# Reviewing a minibinder against heat shock protein 15

The starting design is a helical minibinder modelled against heat shock protein 15 from Pseudomonadota. All structures and changes in binding described here are computed, not measured.

Target sequence: MEKNDGVRLDRWLWSARFFKTRQNAADAVRSGRVLINEQRTKPAKTVRTGDKLQIRKAAFRYLIEVTVLTEKRVGPAIAASLYRESDESLQARRTLQEQMKAQRSSTRIQKGRPSKRDRRLIERLHGRGH

Starting design: DKALEELFDLIIAMLLGELDADTKEELVKFFVKKGYSKKEAEFLWDVGVKLEKDDDFFYKVYEIWLESKDRQERMDRMYDAYNQ

This is the structural model for those sequences.
């Protein structure tokens, strides 16, 4: 009845392992780090299958479609089955990870402060994390 | 340097919910198995919790990773950043 009609967004985010606690999930929704169907919303928003979520975790971003509703927190393998992530979303996230690792290698360990280039990368990551 | 690279990968996996450990106790055991002391592992849990709610802290952790000379400096600087 109520379960088949939807689950609270903050509960679902926690169940799907996007956040370690329900409070962190609620905070992310309130701060606009989670969008539903491209709009800001409230933690208590009811999520239904087919809803599209944009979830930002620091510099990383997920673009997903909700496929299974649950109110229980599941393990990592099961969590991935609760949603469908677009290939573009997955690729962008993995490319960012590779870029961050490549920046470390190309910069090499040097004495002193980060270079001007490193600070600009950090600034771009912060601004693009929306 | 290998341990340094692995730590950043582990921090990202922790942030993205990809580690198979849900509780502080489980995550501490995970890091201890990776060779961290219990104190270091407990701190890394605290880092993971803060990363989920504080974007500025994430960018500071990334900056520390870019600048670190060795494991001890990395942990020391993260402690300082965490406690500010």
């Amino acid at each position: 009845m109520e379960k088949n009609d939807g689950v609270r967004l903050d509960r679902w985010l926690w169940s799907a392992r996007f956040f370690k606690t329900r409070q962190n999930a609620a905070d992310a929704v309130r701060s606009g780090r989670v969008l539903i169907n491209e709009q800001r919303t409230k933690p208590a928003k009811t999520v239904r299958t087919g809803d599209k979520l944009q979830i930002r975790k620091a510099a990383f971003r997920y673009l997903i479609e909700v496929t299974v509703l649950t109110e229980k927190r599941v393990g990592p393998a099961i969590a991935a089955s609760l949603y469908r992530e677009s290939d573009e979303s997955l690729q962008a996230r993995r490319t960012l990870q590779e870029q961050m690792k490549a920046q470390r290698s190309s910069t090499r360990i040097q004495k002193g402060r980060p270079s001007k280039r490193d600070r600009r990368l950090i600034e771009r990551l912060h601004g693009r994390g929306h | 340097d290998k341990a340094l690279e692995e730590l950043f990968d582990l921090i990202i996996a922790m942030l993205l919910g990809e580690l198979d450990a849900d509780t502080k106790e489980e995550l501490v055991k995970f890091f201890v198995k990776k060779g961290y002391s219990k104190k270091e592992a407990e701190f890394l849990w605290d880092v993971g919790v803060k990363l989920e709610k504080d974007d500025d802290f994430f960018y500071k952790v990334y900056e520390i990773w870019l600048e670190s000379k060795d494991r001890q400096e990395r942990m020391d600087r993260m402690y300082d950043a965490y406690n500010q």

On the binder's first helix, Leu15 and Leu16 lie against target Phe60, while Asp9 pairs with target Lys101. Binder Asp22, in the following loop, forms salt bridges with target Arg17 and Arg73. From the third helix, Glu52 reaches the target around Lys20 and Asn24. The fourth helix lays Phe58, Tyr59, Tyr62, Trp65 and Leu66 across a surface that includes target Met100, Arg104 and Ile122.

Each step mutates the reference, meaning the best design so far.

## Step 1: D1W and Y59T

The predicted binding call for D1W with Y59T is a large loss. Binder position 1 has no lasting contact either way. Thr59 still touches target Ile122 and His126, as the tyrosine did, but the binder shifts, and its first helix loses contacts with target Phe60 and Met100 and its salt bridge to Lys101. That rearrangement may be the cost, though neither mutation can be singled out.

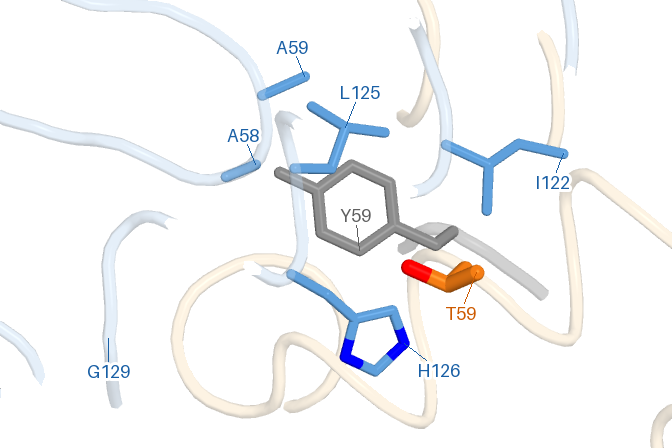
Y59T near target Ile122, Leu125 and His126, with the old side chain gray, the new one orange and target residues blue. These views use one predicted model apiece and draw its polar contacts as dashes; the text goes by what most predictions agree on, which may be fewer bonds.

## Step 2: E18V and D55E

Looking at E18V with D55E, the predicted verdict is neutral. The longer Glu55 preserves the salt bridge to target Arg56 and also reaches Ala58 and Ala59. In the loop, Val18 trades a glancing contact for a backbone hydrogen bond to target Lys20. The pose moves and binder Ile12 leaves target Phe60, so gains and losses may cancel. The reference stands.

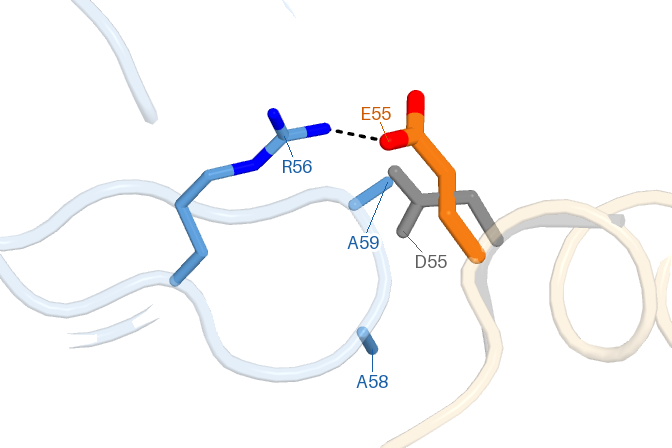
D55E beside target Arg56, Ala58 and Ala59, with the old binder laid onto the new pose.

## Step 3: E52Q

E52Q is evaluated alone, and the predicted call is strongly unfavorable. Binder Glu52 rests against target Phe19 and Lys20 and hydrogen-bonds to Asn24 and the Lys20 backbone. With glutamine, no reliable placement of the binder emerges. Because the two side chains are nearly the same size, this basic site probably needs the carboxylate's charge and hydrogen-bond acceptors.

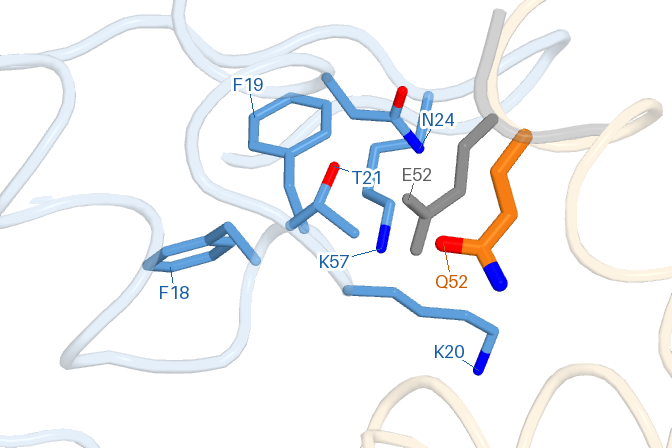
E52Q near target Phe19, Lys20, Asn24 and Lys57, with the variant laid onto the earlier pose.

## Step 4: D20F and D56T

The binding outlook for D20F with D56T is likely neutral. Binder Asp20 only grazes target Pro76, whereas phenylalanine settles against it. Thr56 gives up the aspartate's faint contact with target His126. Aromatic rings often suit proline, but this contact brings no evident benefit, and neither mutation is kept.

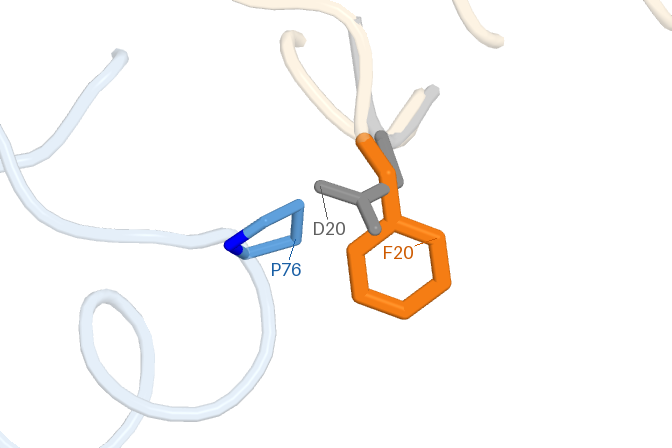
D20F beside target Pro76.

## Step 5: G17L

For G17L, the computed binding call is a large loss. Binder Gly17 sits in the loop after the first helix, just brushing target Arg17, Lys57 and Pro76. The leucine variant has no trustworthy pose. Glycine may permit a turn or a close approach that a bulky side chain prevents.

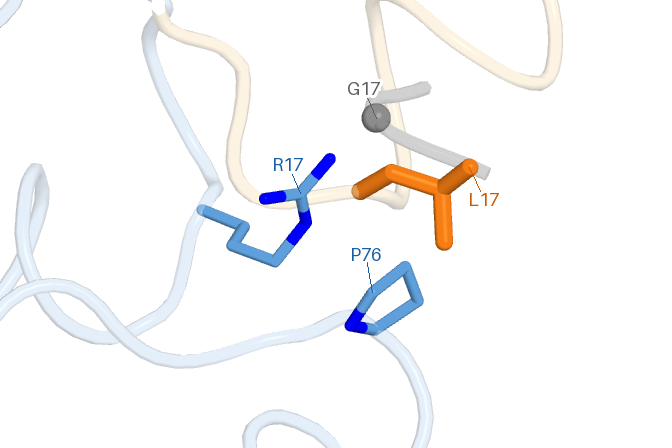
G17L near target Arg17 and Pro76, with the variant laid onto the earlier pose.

## Step 6: L15M, F58L, Y59L and E67W

Looking at L15M, F58L, Y59L and E67W together, the predicted verdict is unfavorable. Binder Met15 stops packing against target Lys57. Leu58 keeps target Ala58 but loses Ala59, Phe60 and Met100, and Leu59 retains only its packing on His126. Trp67 adds contact with target Ile122, which apparently cannot make up for the thinner coverage.

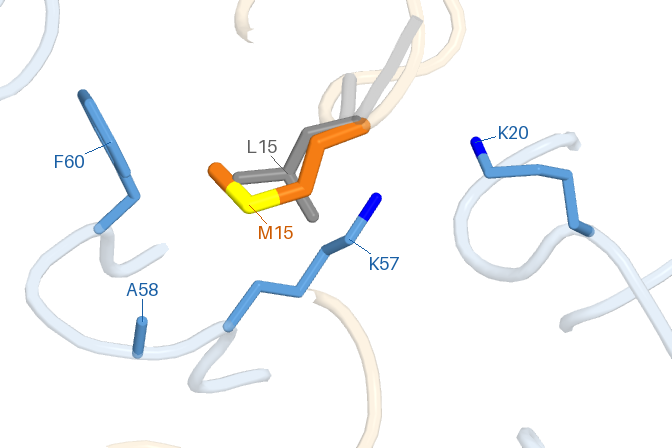
L15M among target Lys20, Lys57, Ala58 and Phe60.

## Step 7: A21Y

A21Y is assessed for its effect on binding, and the predicted call is favorable. Binder Ala21 hardly reaches target Arg17. Tyrosine makes a backbone hydrogen bond to that residue and lies against target Lys20, whose long aliphatic stem suits a ring. These contacts plausibly outweigh the packing lost elsewhere, including that of binder Trp45 on the same lysine. This variant becomes the reference.

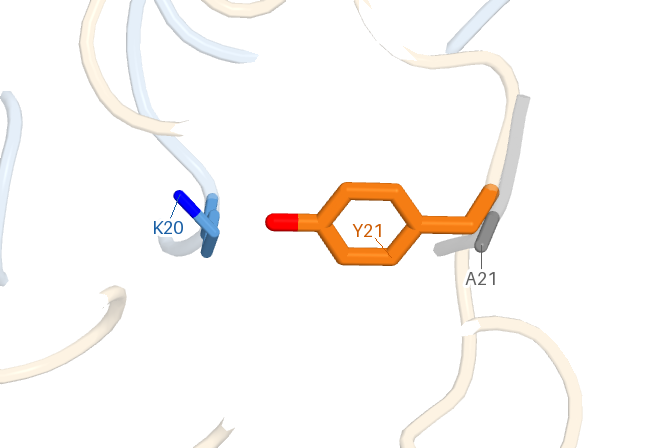
A21Y beside target Lys20.

## Step 8: E5D and V49F

The outlook for E5D with V49F is likely positive for binding. On the first helix, Glu5 has no persistent partner, but the shorter Asp5 forms a salt bridge with target Arg104. Binder Val49, by now only skimming target Asn24, becomes a phenylalanine lying on Lys20, while binder Tyr21 loses its contacts with target Lys20 and Arg17. Either mutation could supply the gain, and both carry forward.

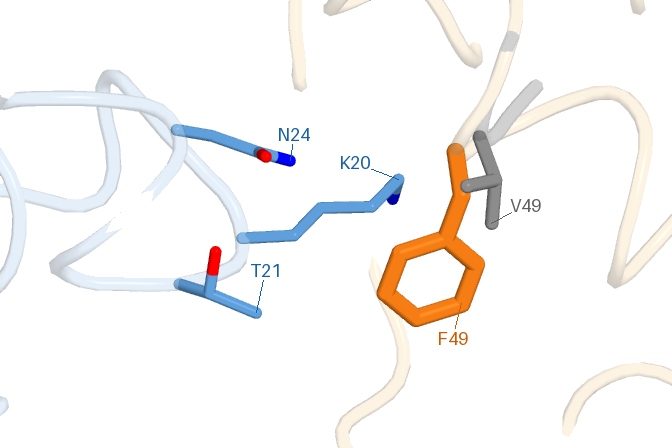
V49F among target Lys20, Thr21 and Asn24.

## Step 9: D1N and F49Y

The predicted call for D1N with F49Y is no real change. Binder position 1 remains unengaged. Tyr49 gives up the phenylalanine's packing on target Lys20 and only brushes Thr21 and Asn24. Backbone hydrogen bonds from the binder loop to target Arg17 may compensate. The reference is unchanged.

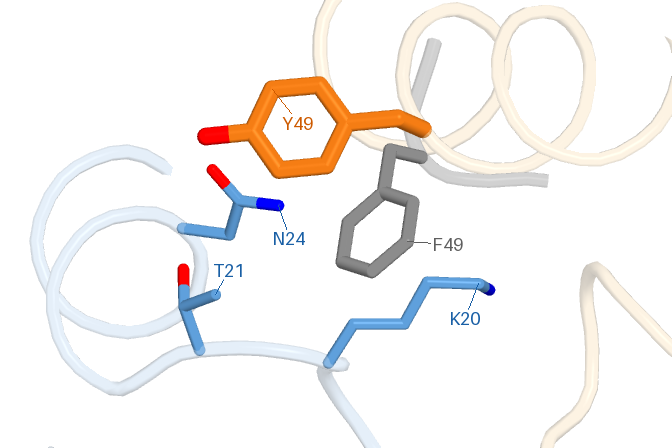
F49Y among target Lys20, Thr21 and Asn24.

## Step 10: Y21A, K69E, Q72K and R74L

Looking at Y21A, K69E, Q72K and R74L, the computed verdict is favorable. R74L removes a binder positive charge from beside target Arg104, and K69E places an acid at the edge of target Arg108. Binder position 72 touches nothing consistently. Tyr21 has only a marginal contact left, so returning to alanine probably costs little, and binder Gly17 and Leu19 gain backbone hydrogen bonds to target Arg17. Reduced repulsion is a reasonable explanation, although no mutation is isolated. All four enter the reference.

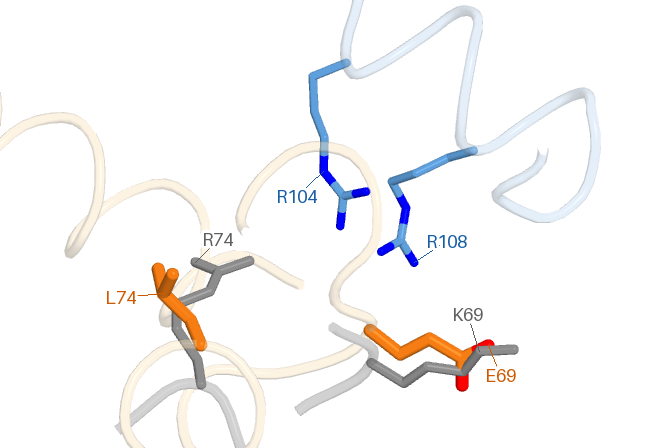
K69E and R74L near target Arg104 and Arg108.

## Step 11: D1Q, D9E, W65F and S68A

D1Q, D9E, W65F and S68A are evaluated together, and the predicted call is neutral. Binder Glu9 preserves the salt bridge to target Lys101, and Ala68 keeps the backbone hydrogen bond to Arg104, which needs no serine hydroxyl. Phe65 stays on target Arg104 but exchanges Met100 for Lys101. Gln1 hydrogen-bonds to that arginine as Asp5 loses its salt bridge there. The trade appears even, and the set is dropped.

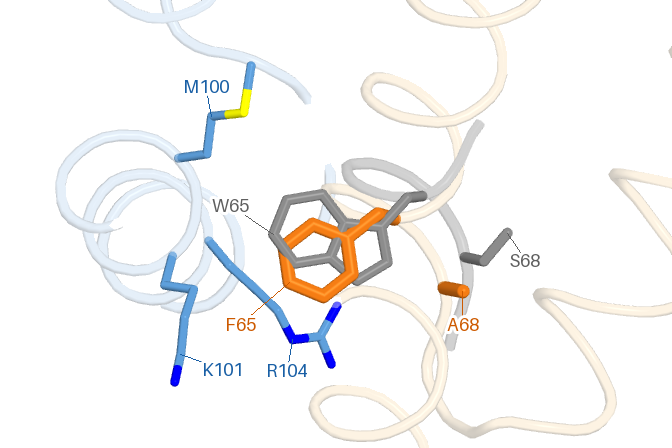
W65F and S68A near target Met100, Lys101 and Arg104.

## Step 12: L15A, E18D, G48A and F49L

The binding outlook for L15A, E18D, G48A and F49L is likely strongly negative. Binder Ala15 keeps its backbone bond to target Lys57 but no longer packs on Lys57 or Phe60. Leu49 scarcely reaches target Lys20, although Ala48 now touches it, and Asp18 drifts from target Pro76. Binder Glu52 also loses the salt bridge it makes to target Lys57 in the reference. Shrinking two hydrophobic side chains probably contributes.

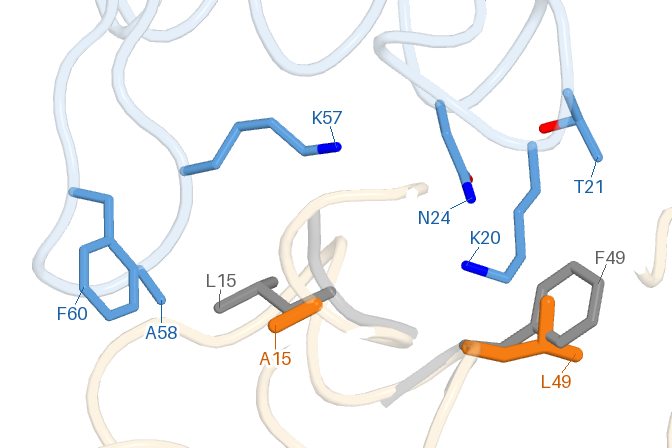
L15A and F49L near target Lys20, Thr21, Lys57 and Phe60.

## Step 13: K2E, D5E, F49V and E69K

The predicted binding call for K2E, D5E, F49V and E69K is a loss. Binder position 2 makes no contact before or after. Glu5 drops the salt bridge to target Arg104, Val49 replaces packing on Lys20 and Thr21 with a backbone bond to Asn24, and Lys69 leaves Arg108. Three mutations undo earlier ones, which supports those as a group without ranking them.

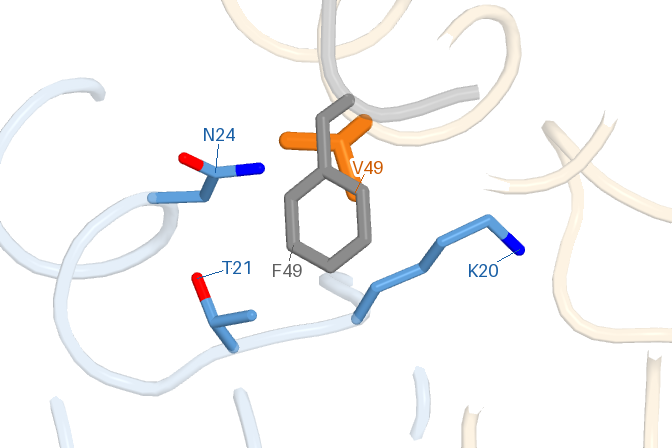
F49V among target Lys20, Thr21 and Asn24.

## Step 14: M14W and E18Y

Looking at M14W with E18Y, the modelled verdict is neutral. Binder Trp14 retains the backbone bond to target Lys20 and adds packing there, while Tyr18 moves from grazing target Pro76 to hydrogen-bonding with target Tyr62. Binder Leu15 loses its packing on target Lys57, perhaps offsetting these additions. The reference stays.

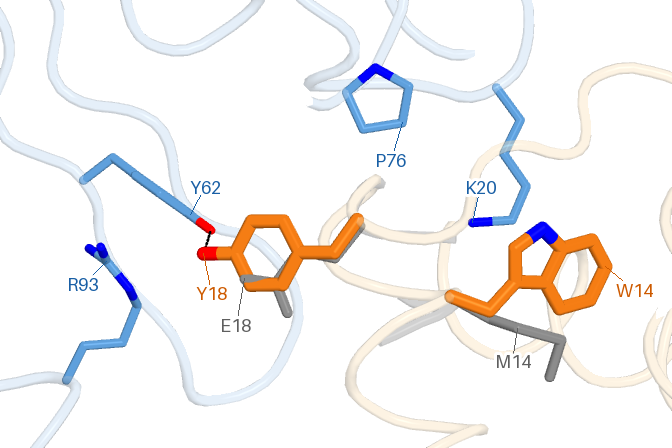
E18Y and M14W near target Lys20, Tyr62, Pro76 and Arg93.

## Step 15: A21S, F49L, Y62H and L66F

A21S, F49L, Y62H and L66F are assessed as a set, and the predicted call is unfavorable. Binder Ser21 stays peripheral, and Leu49 keeps target Lys20 but loses Thr21. The smaller, more polar His62 reaches target His126 but leaves Leu121 and Leu125. Phe66 spreads onto target Thr107, Pro114, Asp118 and Ile122, while binder Asp5 loses its salt bridge. The uncovered leucines may matter more than the added contact.

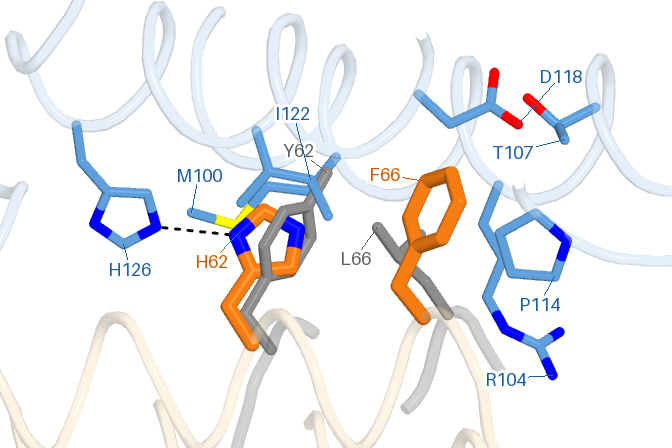
L66F and Y62H among target Met100, Arg104, Pro114, Ile122 and His126.

## Step 16: D22E and E52K

For D22E with E52K, the binding outlook is likely strongly negative. Binder Glu22 keeps target Arg17 but loses Arg73. Lys52 holds none of the glutamate's contacts, including the salt bridge to target Lys57, and several backbone bonds from other binder residues disappear. A positive charge facing target Lys20 and Lys57 is the likely problem, consistent with E52Q, though D22E may contribute.

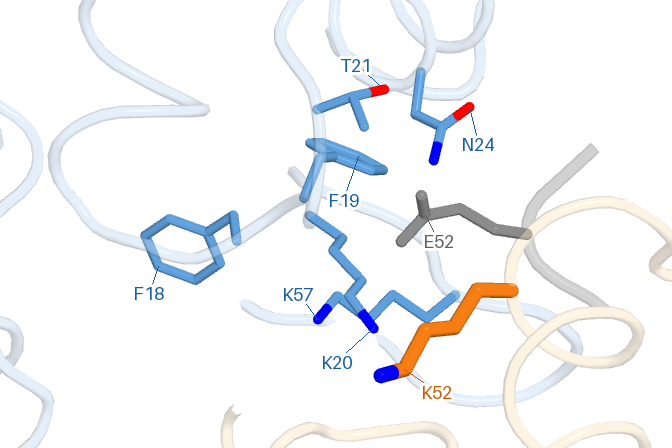
E52K near target Phe19, Lys20, Asn24 and Lys57.

## Step 17: D20L, F49Y, D55G and E69Q

The computed call for D20L, F49Y, D55G and E69Q is a large loss. Binder Leu20 still rests on target Pro76, and Gln69 still skims Arg108. Gly55 forfeits the salt bridge to target Arg56, Tyr49 loosens from Lys20 and Thr21, and binder Glu52 loses its pairing with Lys57. Since F49Y also appears in a neutral step, suspicion falls on removing three acids and on the flexibility glycine brings to a helix.

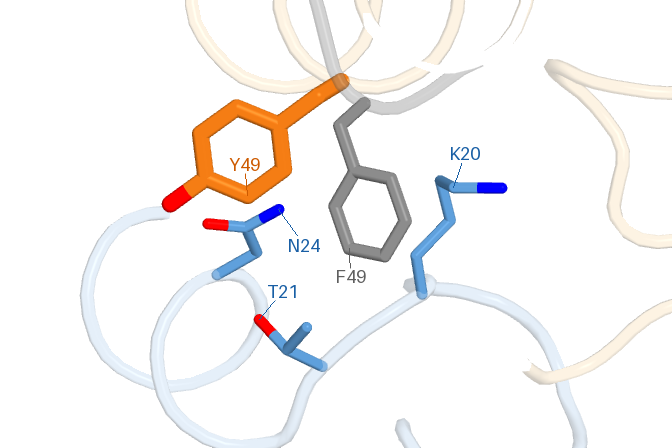
F49Y beside target Lys20, Thr21 and Asn24.

## The best design

The best design is the reference from step 10. It differs from the start by E5D, V49F, K69E, Q72K and R74L, with position 21 back at alanine. It is predicted to bind far better than the start, and its modelled interface is confident.

Final design: DKALDELFDLIIAMLLGELDADTKEELVKFFVKKGYSKKEAEFLWDVGFKLEKDDDFFYKVYEIWLESEDRKELMDRMYDAYNQ

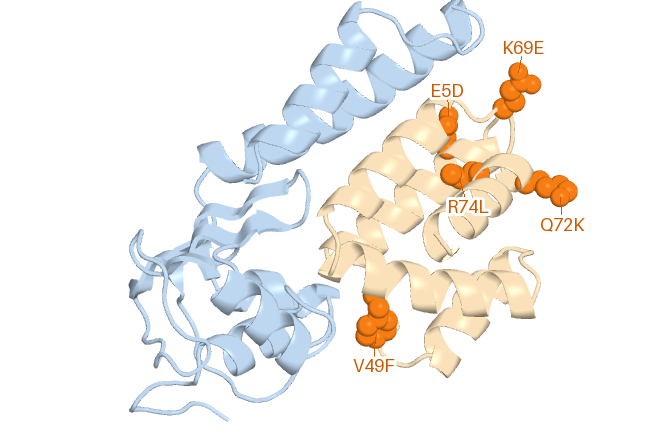
The final complex, with the target pale blue, the binder pale orange and side chains that differ from the start as orange spheres.

## What this target wants

The predictions favor acids facing the target's basic residues. The clearest case is binder Glu52, near target Lys20, Asn24 and Lys57, where even glutamine fares badly. Evidence from combined mutations also supports Asp5 against target Arg104, Asp22 against Arg17 and Arg73, and either acid at binder positions 9 and 55, opposite Lys101 and Arg56.

They also favor substantial hydrophobic side chains: binder Leu15 and Phe58 on target Phe60, Phe49 on Lys20, and tyrosines at binder positions 59 and 62 against the helix bearing Ile122 and Leu125. These preferences likewise rest on grouped changes.

Glycine should stay at binder position 17. The models argue against positive charge at binder positions 52, 69 and 74, and against shrinking the main packing residues. Larger rings at binder positions 14, 18, 20 and 66 add contacts, but none of the variants carrying them is predicted to bind better.